# A nanobody against a Bacillus Cna B-type domain

Target, from a Bacillus Cna B-type domain-containing protein: PVAGYESKVSGTDITNTKVAKLTVEGTKTWNDNQATDRPSSIKVDLLQNGKVVDIKEVTAETNWKYTFEKLQAYDAEGKAYKYGVKEQPVAGYESKVKGYDITNTKVGET

Starting nanobody: QVQLQESGGGLVQPGGSLRLSCAASGSIFDNSIVGWYRQVPGKERELVATINPLDNTDFADSARGRFTISRGNAKNTVYLQMNNLKPEDTAVYYCWSYDLYRGRTETWGQGTQVTVSS

This is the structural model for those sequences.
């Protein structure tokens, strides 16, 4: 029996689909040539089945890393929840998400 | 427009307990993080506890282990149970919510005074 264990979800293949709890985690990366007007923090939304259910602030203090822990893997009918992340808009940057990793690229020459 | 109303504050001796309630005038807390801040005069408001739509909770270090946060059965009420109260817990306690989905706005209650006699 393996009830109660947790694992990280990354990539496209998952061997832990029956885990009752899971963690979503990722890293924020900046493609801005170390711009001096880079914001000191950003906010990451956690989505469950497309609905925003939590937010984390991500800063250099955490090395631009974030986690959402102890998430339910399955709904009451045993169907797996779909989790995603998105960044709240940051002026002057375009955000791309790959899995749970977020990259902001400075946009528009001023 | 959601309005928040706190109740349950008052005067209590050190070591005592209080239960604060926050009732929302609007639809429900399904799309919000809800929680409690407190403010001592002359200082900034500080976070005490939150609960998100998944019922995951978080606490400031000063509250962890002594306070709990929960939802009421009506889904428009949140409680802060405060145990083993200390004089340094004396503050105005504010219910707070943050809309996660639309508007991205904070809503604050009017505050309720908690006083722990020294």
């Amino acid at each position: 029996p393996v009830a109660g264990y947790e694992s990280k979800v990354s990539g496209t293949d998952i061997t832990n689909t029956k885990v009752a709890k899971l963690t979503v985690e990722g890293t924020k990366t900046w493609n801005d040539n170390q711009a001096t007007d880079r914001p000191s923090s950003i906010k990451v939304d956690l989505l469950q089945n497309g609905k925003v259910v939590d937010i984390k602030e991500v800063t250099a203090e955490t090395n631009w890393k974030y986690t959402f822990e102890k998430l339910q893997a399955y709904d009451a009918e045993g169907k797996a929840y779909k989790y995603g992340v998105k960044e709240q808009p940051v002026a002057g940057y375009e955000s791309k998400v790959k899995g749970y990793d977020i990259t902001n690229t400075k946009v528009g020459e001023t | 427009q959601v309005q928040l109303q706190e109740s349950g504050g008052g005067l209590v001796q050190p070591g005592g307990s209080l239960r604060l309630s926050c009732a929302a005038s609007g639809s429900i807390f399904d799309n919000s993080i809800v929680g409690w801040y407190r403010q001592v005069p002359g200082k900034e408001r500080e976070l005490v506890a939150t609960i998100n739509p998944l019922d995951n909770t978080d606490f400031a270090d000063s509250a962890r282990g002594r306070f709990t946060i929960s939802r009421g059965n009506a889904k428009n009420t949140v409680y802060l149970q405060m145990n083993n109260l200390k004089p340094e817990d004396t503050a105005v306690y504010y219910c707070w919510s943050y809309d996660l989905y639309r508007g991205r706005t904070e809503t604050w209650g009017q505050g309720t005074q908690v006083t722990v006699s020294s």

The site comprises the target's strand from Lys51 to Lys56, strand residues Lys43, Asp45, Gln48 and Lys86, and loop residues Glu69, Lys70, Leu71 and Gln88. All structures and binding effects here are computed, and none is measured.

Numbering is sequential along each chain, with no antibody scheme. Mutations are always in the binder, and each mutant is made from and compared with the parent, the best design so far.

## The CDR2 loop and its surroundings

Q: In the binder's CDR2, Pro53 rests against the target's Val53, and Leu54 against its Gln48 and Val53. What is the expected effect of Pro53→Val with Leu54→Ile?

A: They are expected to enhance binding greatly, and this mutant becomes the parent. Both new side chains meet the target's Val53, and the binder's Val53 adds a hydrogen bond between the two backbones. Valine has the backbone NH that proline lacks, which may help, but neither mutation is isolated.

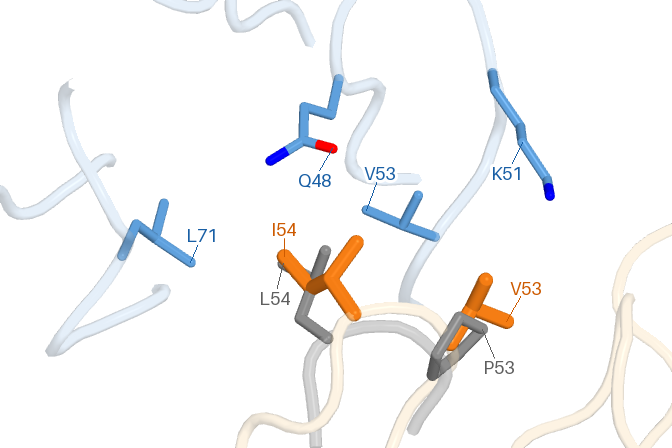
Pro53→Val and Leu54→Ile near the target's Gln48, Lys51, Val53 and Leu71, with old side chains gray, new ones orange and target residues blue. Here and below, any dashes link polar atoms that lie close in one sampled model; the text follows the consensus of the predictions, so the two can differ.

Q: The binder's Val53 makes that backbone bond, and Tyr101 in CDR3 leans on the target's Lys51. Is Val53→Pro with Tyr101→Glu expected to be affinity-enhancing or affinity-reducing?

A: It is expected to be neither, so the parent stays. Proline keeps the nonpolar contact without the bond, and Glu101 only grazes the target's Lys51. Either the bond matters little or the two mutations offset each other.

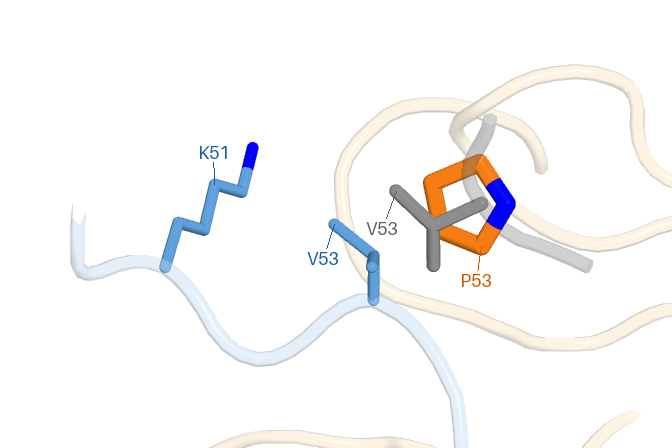
Val53→Pro beside the target's Lys51 and Val53.

Q: Asp30 in CDR1 brushes the target's Lys51, and Ile54 touches the target's Val53. How would Asp30→Gln with Ile54→Val change engagement?

A: They are predicted to weaken it. Gln30 finds no lasting partner, while Val54 still reaches the target's Val53. The binder's Asn56 loses its hydrogen bond to the target's Glu69 backbone, and its Arg64 nears the target's like-charged Lys70. A smaller side chain at 54 or the lost negative charge could be responsible.

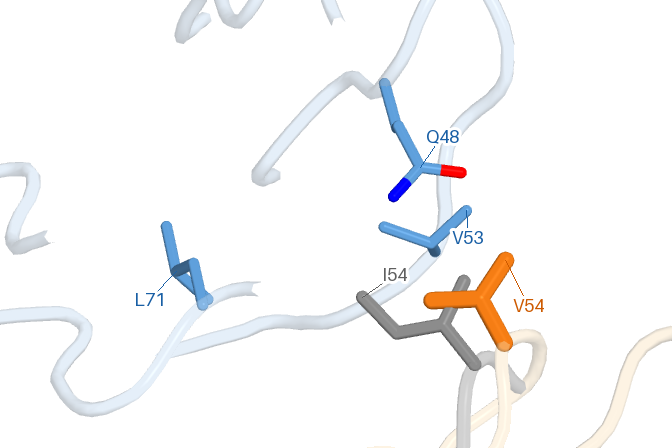
Ile54→Val with the target's Gln48, Val53 and Leu71.

Q: Asn56 in CDR2 hydrogen-bonds to the backbone of the target's Glu69 and Lys70, and Arg104 in CDR3 forms a salt bridge with its Asp45. What should Asn56→His with Arg104→Ser do?

A: They are expected to diminish binding. His56 hardly reaches that loop, and Ser104 trades the salt bridge for a hydrogen bond to the target's Lys43, probably too little to repay the losses.

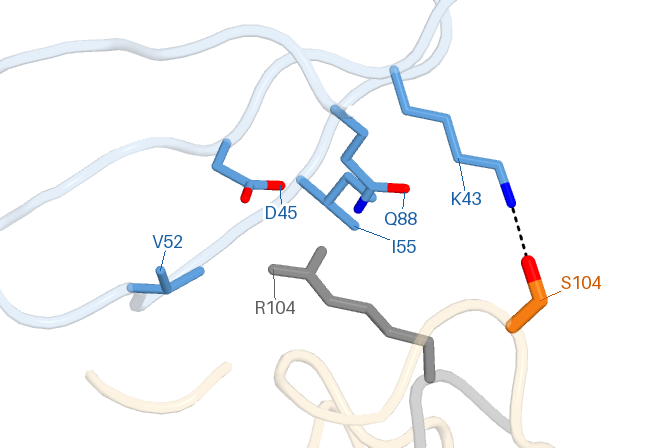
Arg104→Ser among the target's Lys43, Asp45, Val52, Ile55 and Gln88.

## Around the target's Asp54, Ile55 and Lys56

Q: Ile33 in CDR1 lies against the target's Asp54. Would Ile33→Lys raise or lower affinity?

A: It is expected to raise affinity, and the mutant becomes the parent. Lysine keeps the contact, adds a salt bridge to the target's Asp54 and hydrogen-bonds to its Ile55 backbone. The binder's Tyr98 also gains a hydrogen bond to the target's Gln88. The likely benefit is that a carboxylate once faced by hydrocarbon now has a charged partner.

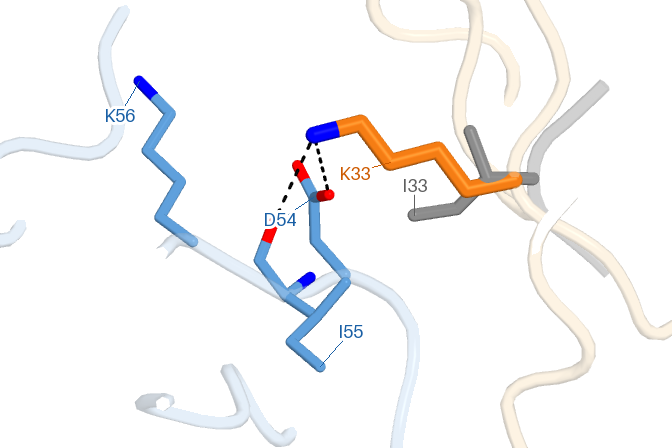
Ile33→Lys beside the target's Asp54, Ile55 and Lys56.

Q: Asp58 in CDR2 forms a salt bridge with the target's Lys56, and Leu100 in CDR3 covers target residues Val52 through Ile55. How would Asp58→Asn with Leu100→His change engagement?

A: They are predicted to weaken it sharply, and the binder cannot be placed reliably. Asparagine lacks the charge for a salt bridge, and polar histidine may suit the largely nonpolar patch poorly. Either could be at fault.

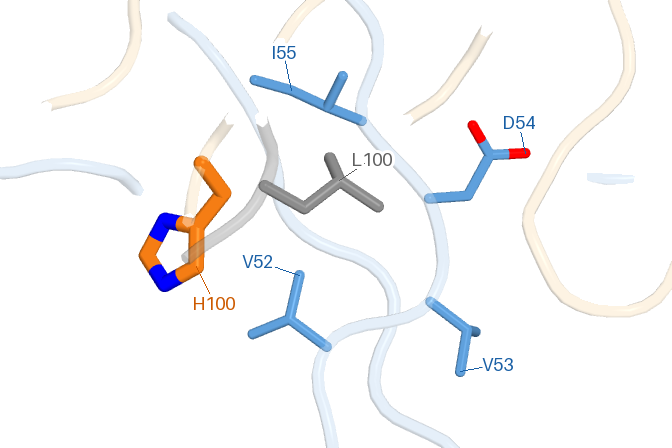
Leu100→His, overlaid on the parent's pose, with the target's Val52, Val53, Asp54 and Ile55.

Q: Ile54 now touches the target's Gln48 and Val53, while Tyr98 in CDR3 lies on its Ile55 and bonds to its Gln88. What is the expected effect of Ile54→Val with Tyr98→Arg?

A: They are expected to diminish binding. The new residues keep the target's Val53 and Ile55 but lose its Gln48 and Gln88. Both mutants carrying Val54 fall behind, hinting that it is too short, though each has another mutation.

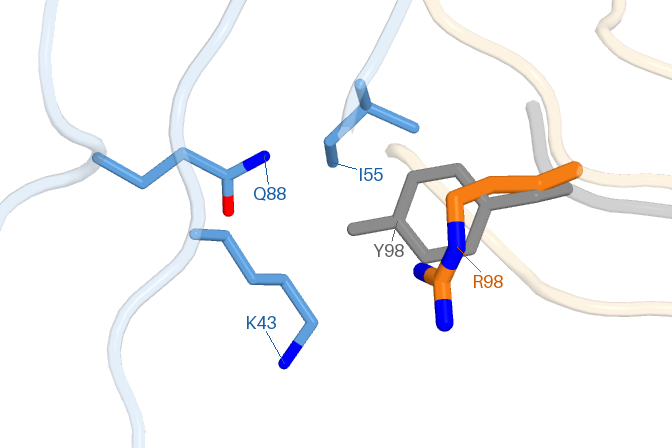
Tyr98→Arg near the target's Lys43, Ile55 and Gln88.

Q: Asp58 pairs with the target's Lys56, and Tyr98 with its Ile55 and Gln88. Is Asp58→Lys with Tyr98→Gly enhancing or reducing?

A: It is expected to be strongly reducing, and no dependable binding arrangement emerges. Lys58 would face another positive charge, and glycine leaves nothing to cover the target's Ile55, so both plausibly hurt.

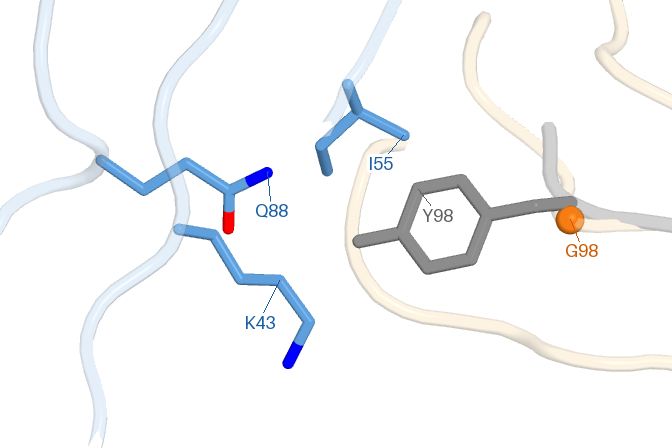
Tyr98→Gly, overlaid on the parent's pose, with the target's Lys43, Ile55 and Gln88.

## CDR3 and the strand it faces

Q: Gly103 in CDR3 has no lasting contact with the target. How would Gly103→Arg change engagement?

A: Predicted engagement is about the same, and the parent stays. Arginine finds no steady partner either, which probably explains why its size and charge matter so little.

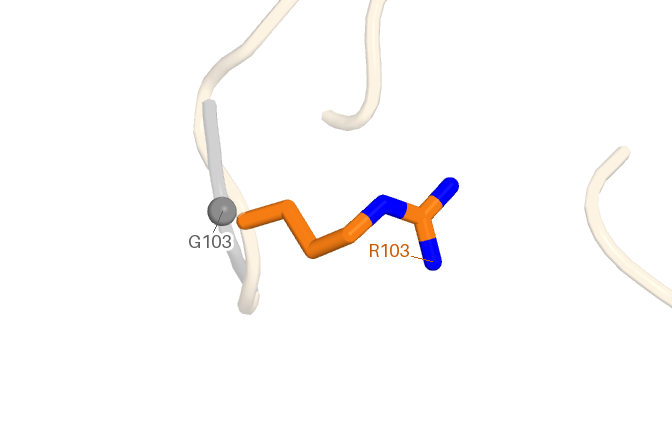
Gly103→Arg, with no target residue near enough to draw.

Q: Asn52 in CDR2 touches and hydrogen-bonds to the target's Asp54. Tyr101 lies against the target's Lys51 and Val52, bonding to the latter's backbone. What should Asn52→Glu with Tyr101→Arg do?

A: They are expected to diminish binding greatly, leaving the binder's placement uncertain. Each could bring like charges together: Glu52 with the target's Asp54, and Arg101 with its Lys51.

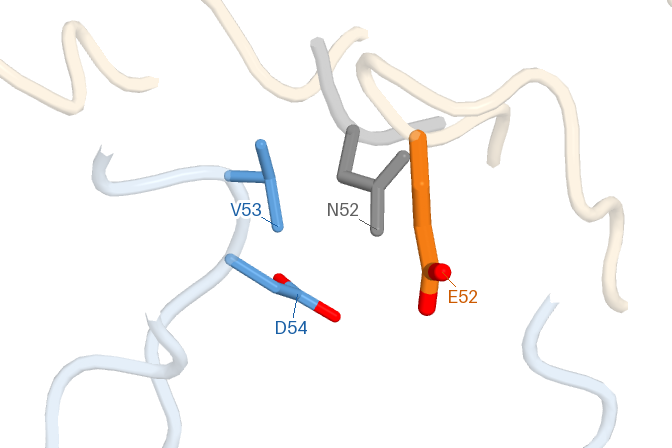
Asn52→Glu near the target's Val53 and Asp54.

Q: Tyr98 meets the target's Ile55 and Gln88, and Leu100 spans its Val52 through Ile55. Would Tyr98→Phe with Leu100→Met raise or lower affinity?

A: They are expected to lower it. Phenylalanine still covers the target's Ile55 but has no hydroxyl for its Gln88, and methionine misses the target's Val53. Keeping these positions hydrophobic is apparently not enough.

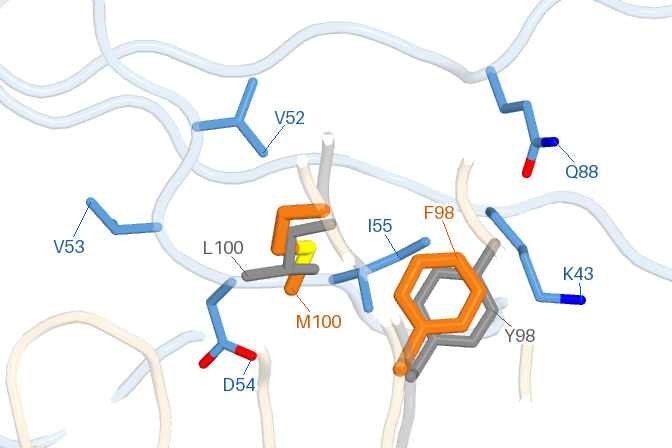
Tyr98→Phe and Leu100→Met with the target's Lys43, Val52 through Ile55, and Gln88.

Q: Starting from those same Tyr98 and Leu100 contacts, how would Tyr98→Pro with Leu100→Phe change engagement?

A: They are predicted to weaken it severely, and the modelled complex is too uncertain to read contacts from. Proline may distort CDR3, and phenylalanine may be too bulky for leucine's place.

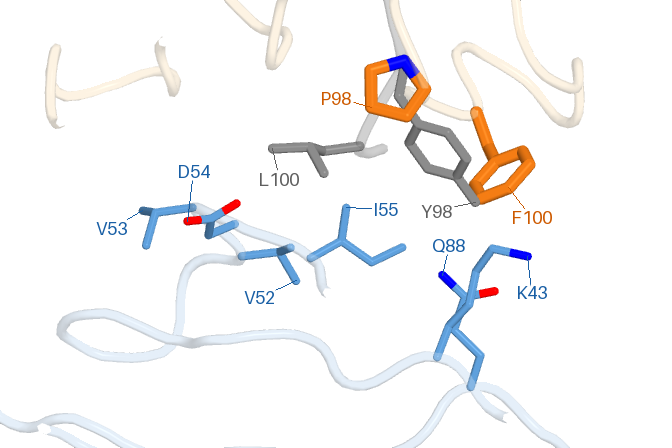
Tyr98→Pro and Leu100→Phe, overlaid on the parent's pose, with the target's Lys43, Val52 through Ile55, and Gln88.

## The three loops along the strand

Q: Lys33 lies against the target's Asp54, forms a salt bridge with it and bonds to the target's Ile55 backbone. What is the expected effect of Lys33→Arg?

A: It is expected to diminish binding greatly. Arginine keeps the salt bridge but loses the close packing and the backbone bond. The binder's Asp58 also parts from the target's Lys56, and its Arg104 nears the target's Lys86. Charge alone seems insufficient: the broad guanidinium group probably fits badly where lysine's compact amine sits.

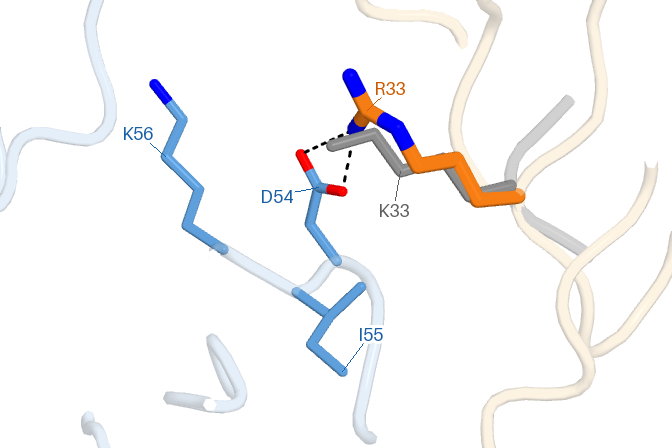
Lys33→Arg beside the target's Asp54, Ile55 and Lys56.

Q: The binder's Val53 touches the target's Val53, and Tyr98 meets the target's Ile55 and Gln88. Is Val53→Trp with Tyr98→Thr enhancing or reducing?

A: It is expected to be strongly reducing. Tryptophan touches the target's Lys51 and Val53, with a backbone bond to the latter, but threonine scarcely reaches its Ile55 and loses its Gln88. The binder's Arg104 again nears the target's Lys86. Losing tyrosine is the likelier cause, though tryptophan is not tested alone.

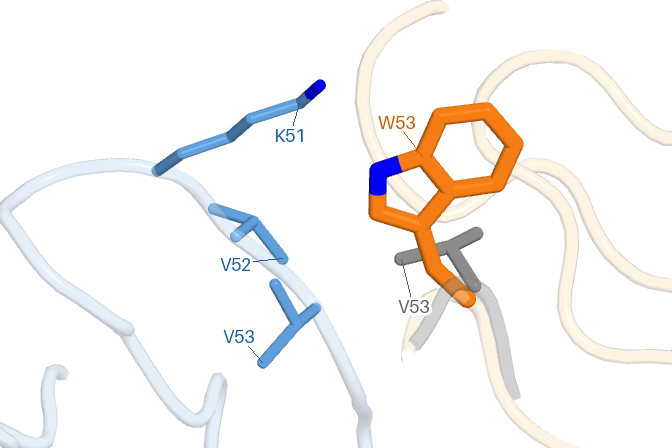
Val53→Trp near the target's Lys51, Val52 and Val53.

Q: Ile54 contacts the target's Gln48 and Val53, and Tyr98 its Ile55 and Gln88. How would Ile54→Leu with Tyr98→Gln change engagement?

A: They are predicted to weaken it greatly. Leucine keeps both partners, but glutamine only skims the target's Lys43 and Ile55. The binder's Leu100 slips off the target's Val52, and its Arg104 approaches the target's Lys86. This again suggests that the ring at 98 matters, perhaps also by steadying CDR3.

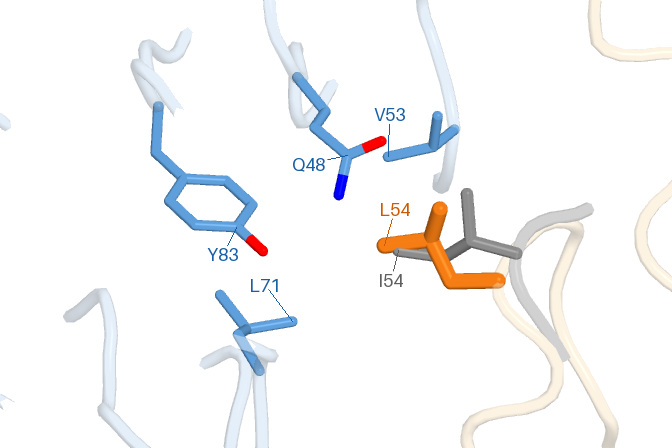
Ile54→Leu with the target's Gln48, Val53, Leu71 and Tyr83.

Q: Ile28 in CDR1 has no steady target partner, while Tyr101 touches the target's Lys51 and Val52 and bonds to the Val52 backbone. What should Ile28→Thr with Tyr101→Gly do?

A: They are expected to enhance binding, and this mutant becomes the parent. Neither new residue holds a contact, so the contacts do not explain the gain. Glycine might let CDR3 bend more comfortably, but Thr28 could also contribute. The binder's Arg104 nears the target's Lys86 here too, so that repulsion appears tolerable.

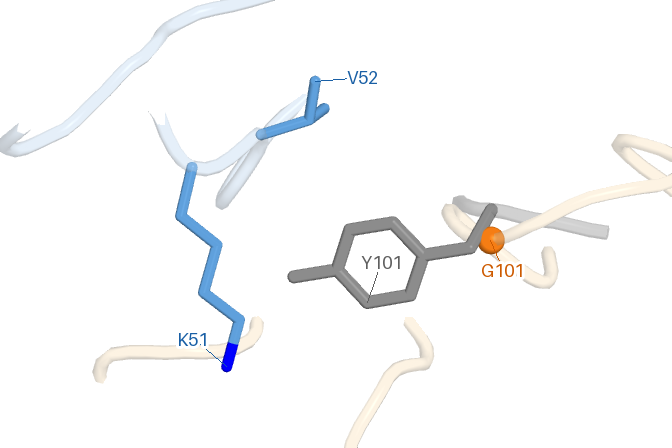
Tyr101→Gly beside the target's Lys51 and Val52.

Q: Asn52 touches and hydrogen-bonds to the target's Asp54. Would Asn52→Arg raise or lower affinity?

A: It is expected to lower it. Arginine touches the target's Asp54 without a salt bridge and bonds instead to the backbone of its Glu69 and Lys70. The long side chain seems to unsettle CDR2: the binder's Val53 loses its backbone bond, Ile54 leaves the target's Gln48, and Asn56 releases the target's Glu69.

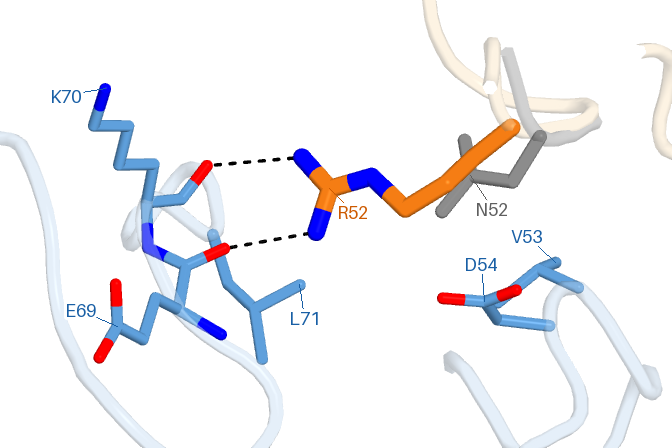
Asn52→Arg among the target's Val53, Asp54, Glu69, Lys70 and Leu71.

Q: The binder's Val53 touches the target's Val53 and bonds to its backbone, while Ile54 meets the target's Gln48 and Val53. How would Val53→Ile with Ile54→Met change engagement?

A: They are predicted to weaken it. Both still touch the target's Val53, but the backbone bond and the contact with its Gln48 disappear. Shape probably matters here as well as hydrophobicity.

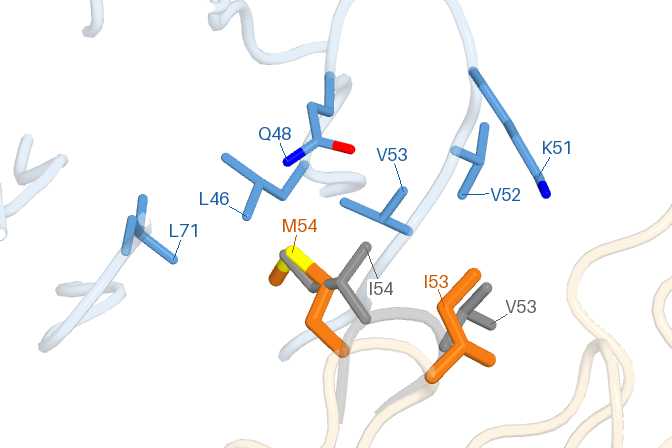
Val53→Ile and Ile54→Met near the target's Gln48, Lys51, Val52, Val53 and Leu71.

## The whole interface

The best design carries Ile28→Thr, Ile33→Lys, Pro53→Val, Leu54→Ile and Tyr101→Gly. It is predicted to bind far better than the start, with a confidently modelled interface.

Final nanobody: QVQLQESGGGLVQPGGSLRLSCAASGSTFDNSKVGWYRQVPGKERELVATINVIDNTDFADSARGRFTISRGNAKNTVYLQMNNLKPEDTAVYYCWSYDLGRGRTETWGQGTQVTVSS

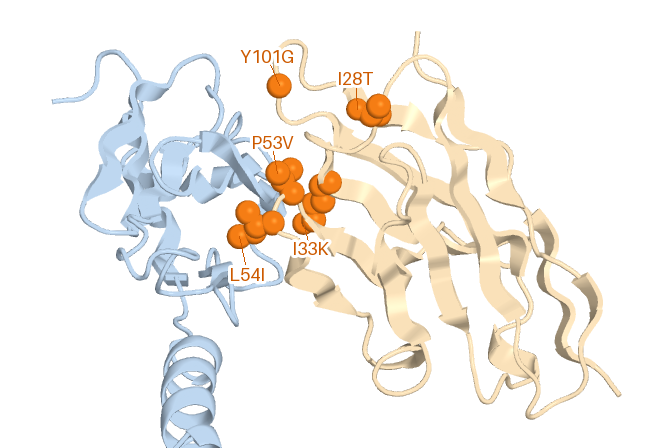
The final complex, with the target pale blue, the binder pale orange and side chains that differ from the start as orange spheres.

The predictions favor a binder that grips the target's Val52 to Lys56 strand. Single mutations give the clearest guidance: the target's Asp54 is best served by lysine at binder position 33, which also reaches the backbone, and by a short hydrogen-bonding asparagine at 52. Arginine does worse at both.

Paired mutations give more tentative support to branched nonpolar Val53 and Ile54 against the target's Val53, to Leu100 across the strand, and to Tyr98, with its ring on the target's Ile55 and its hydroxyl at the target's Gln88. Around these, the predictions favor keeping Asn56 for the target's loop backbone, acidic Asp58 for its Lys56 and basic Arg104 for its Asp45. Position 101 needs no large side chain, and 103 tolerates one.

What they disfavor is giving up Tyr98 or Leu100, placing like charges opposite the target's Asp54 or Lys56, and assuming that a chemically similar side chain will fit equally well.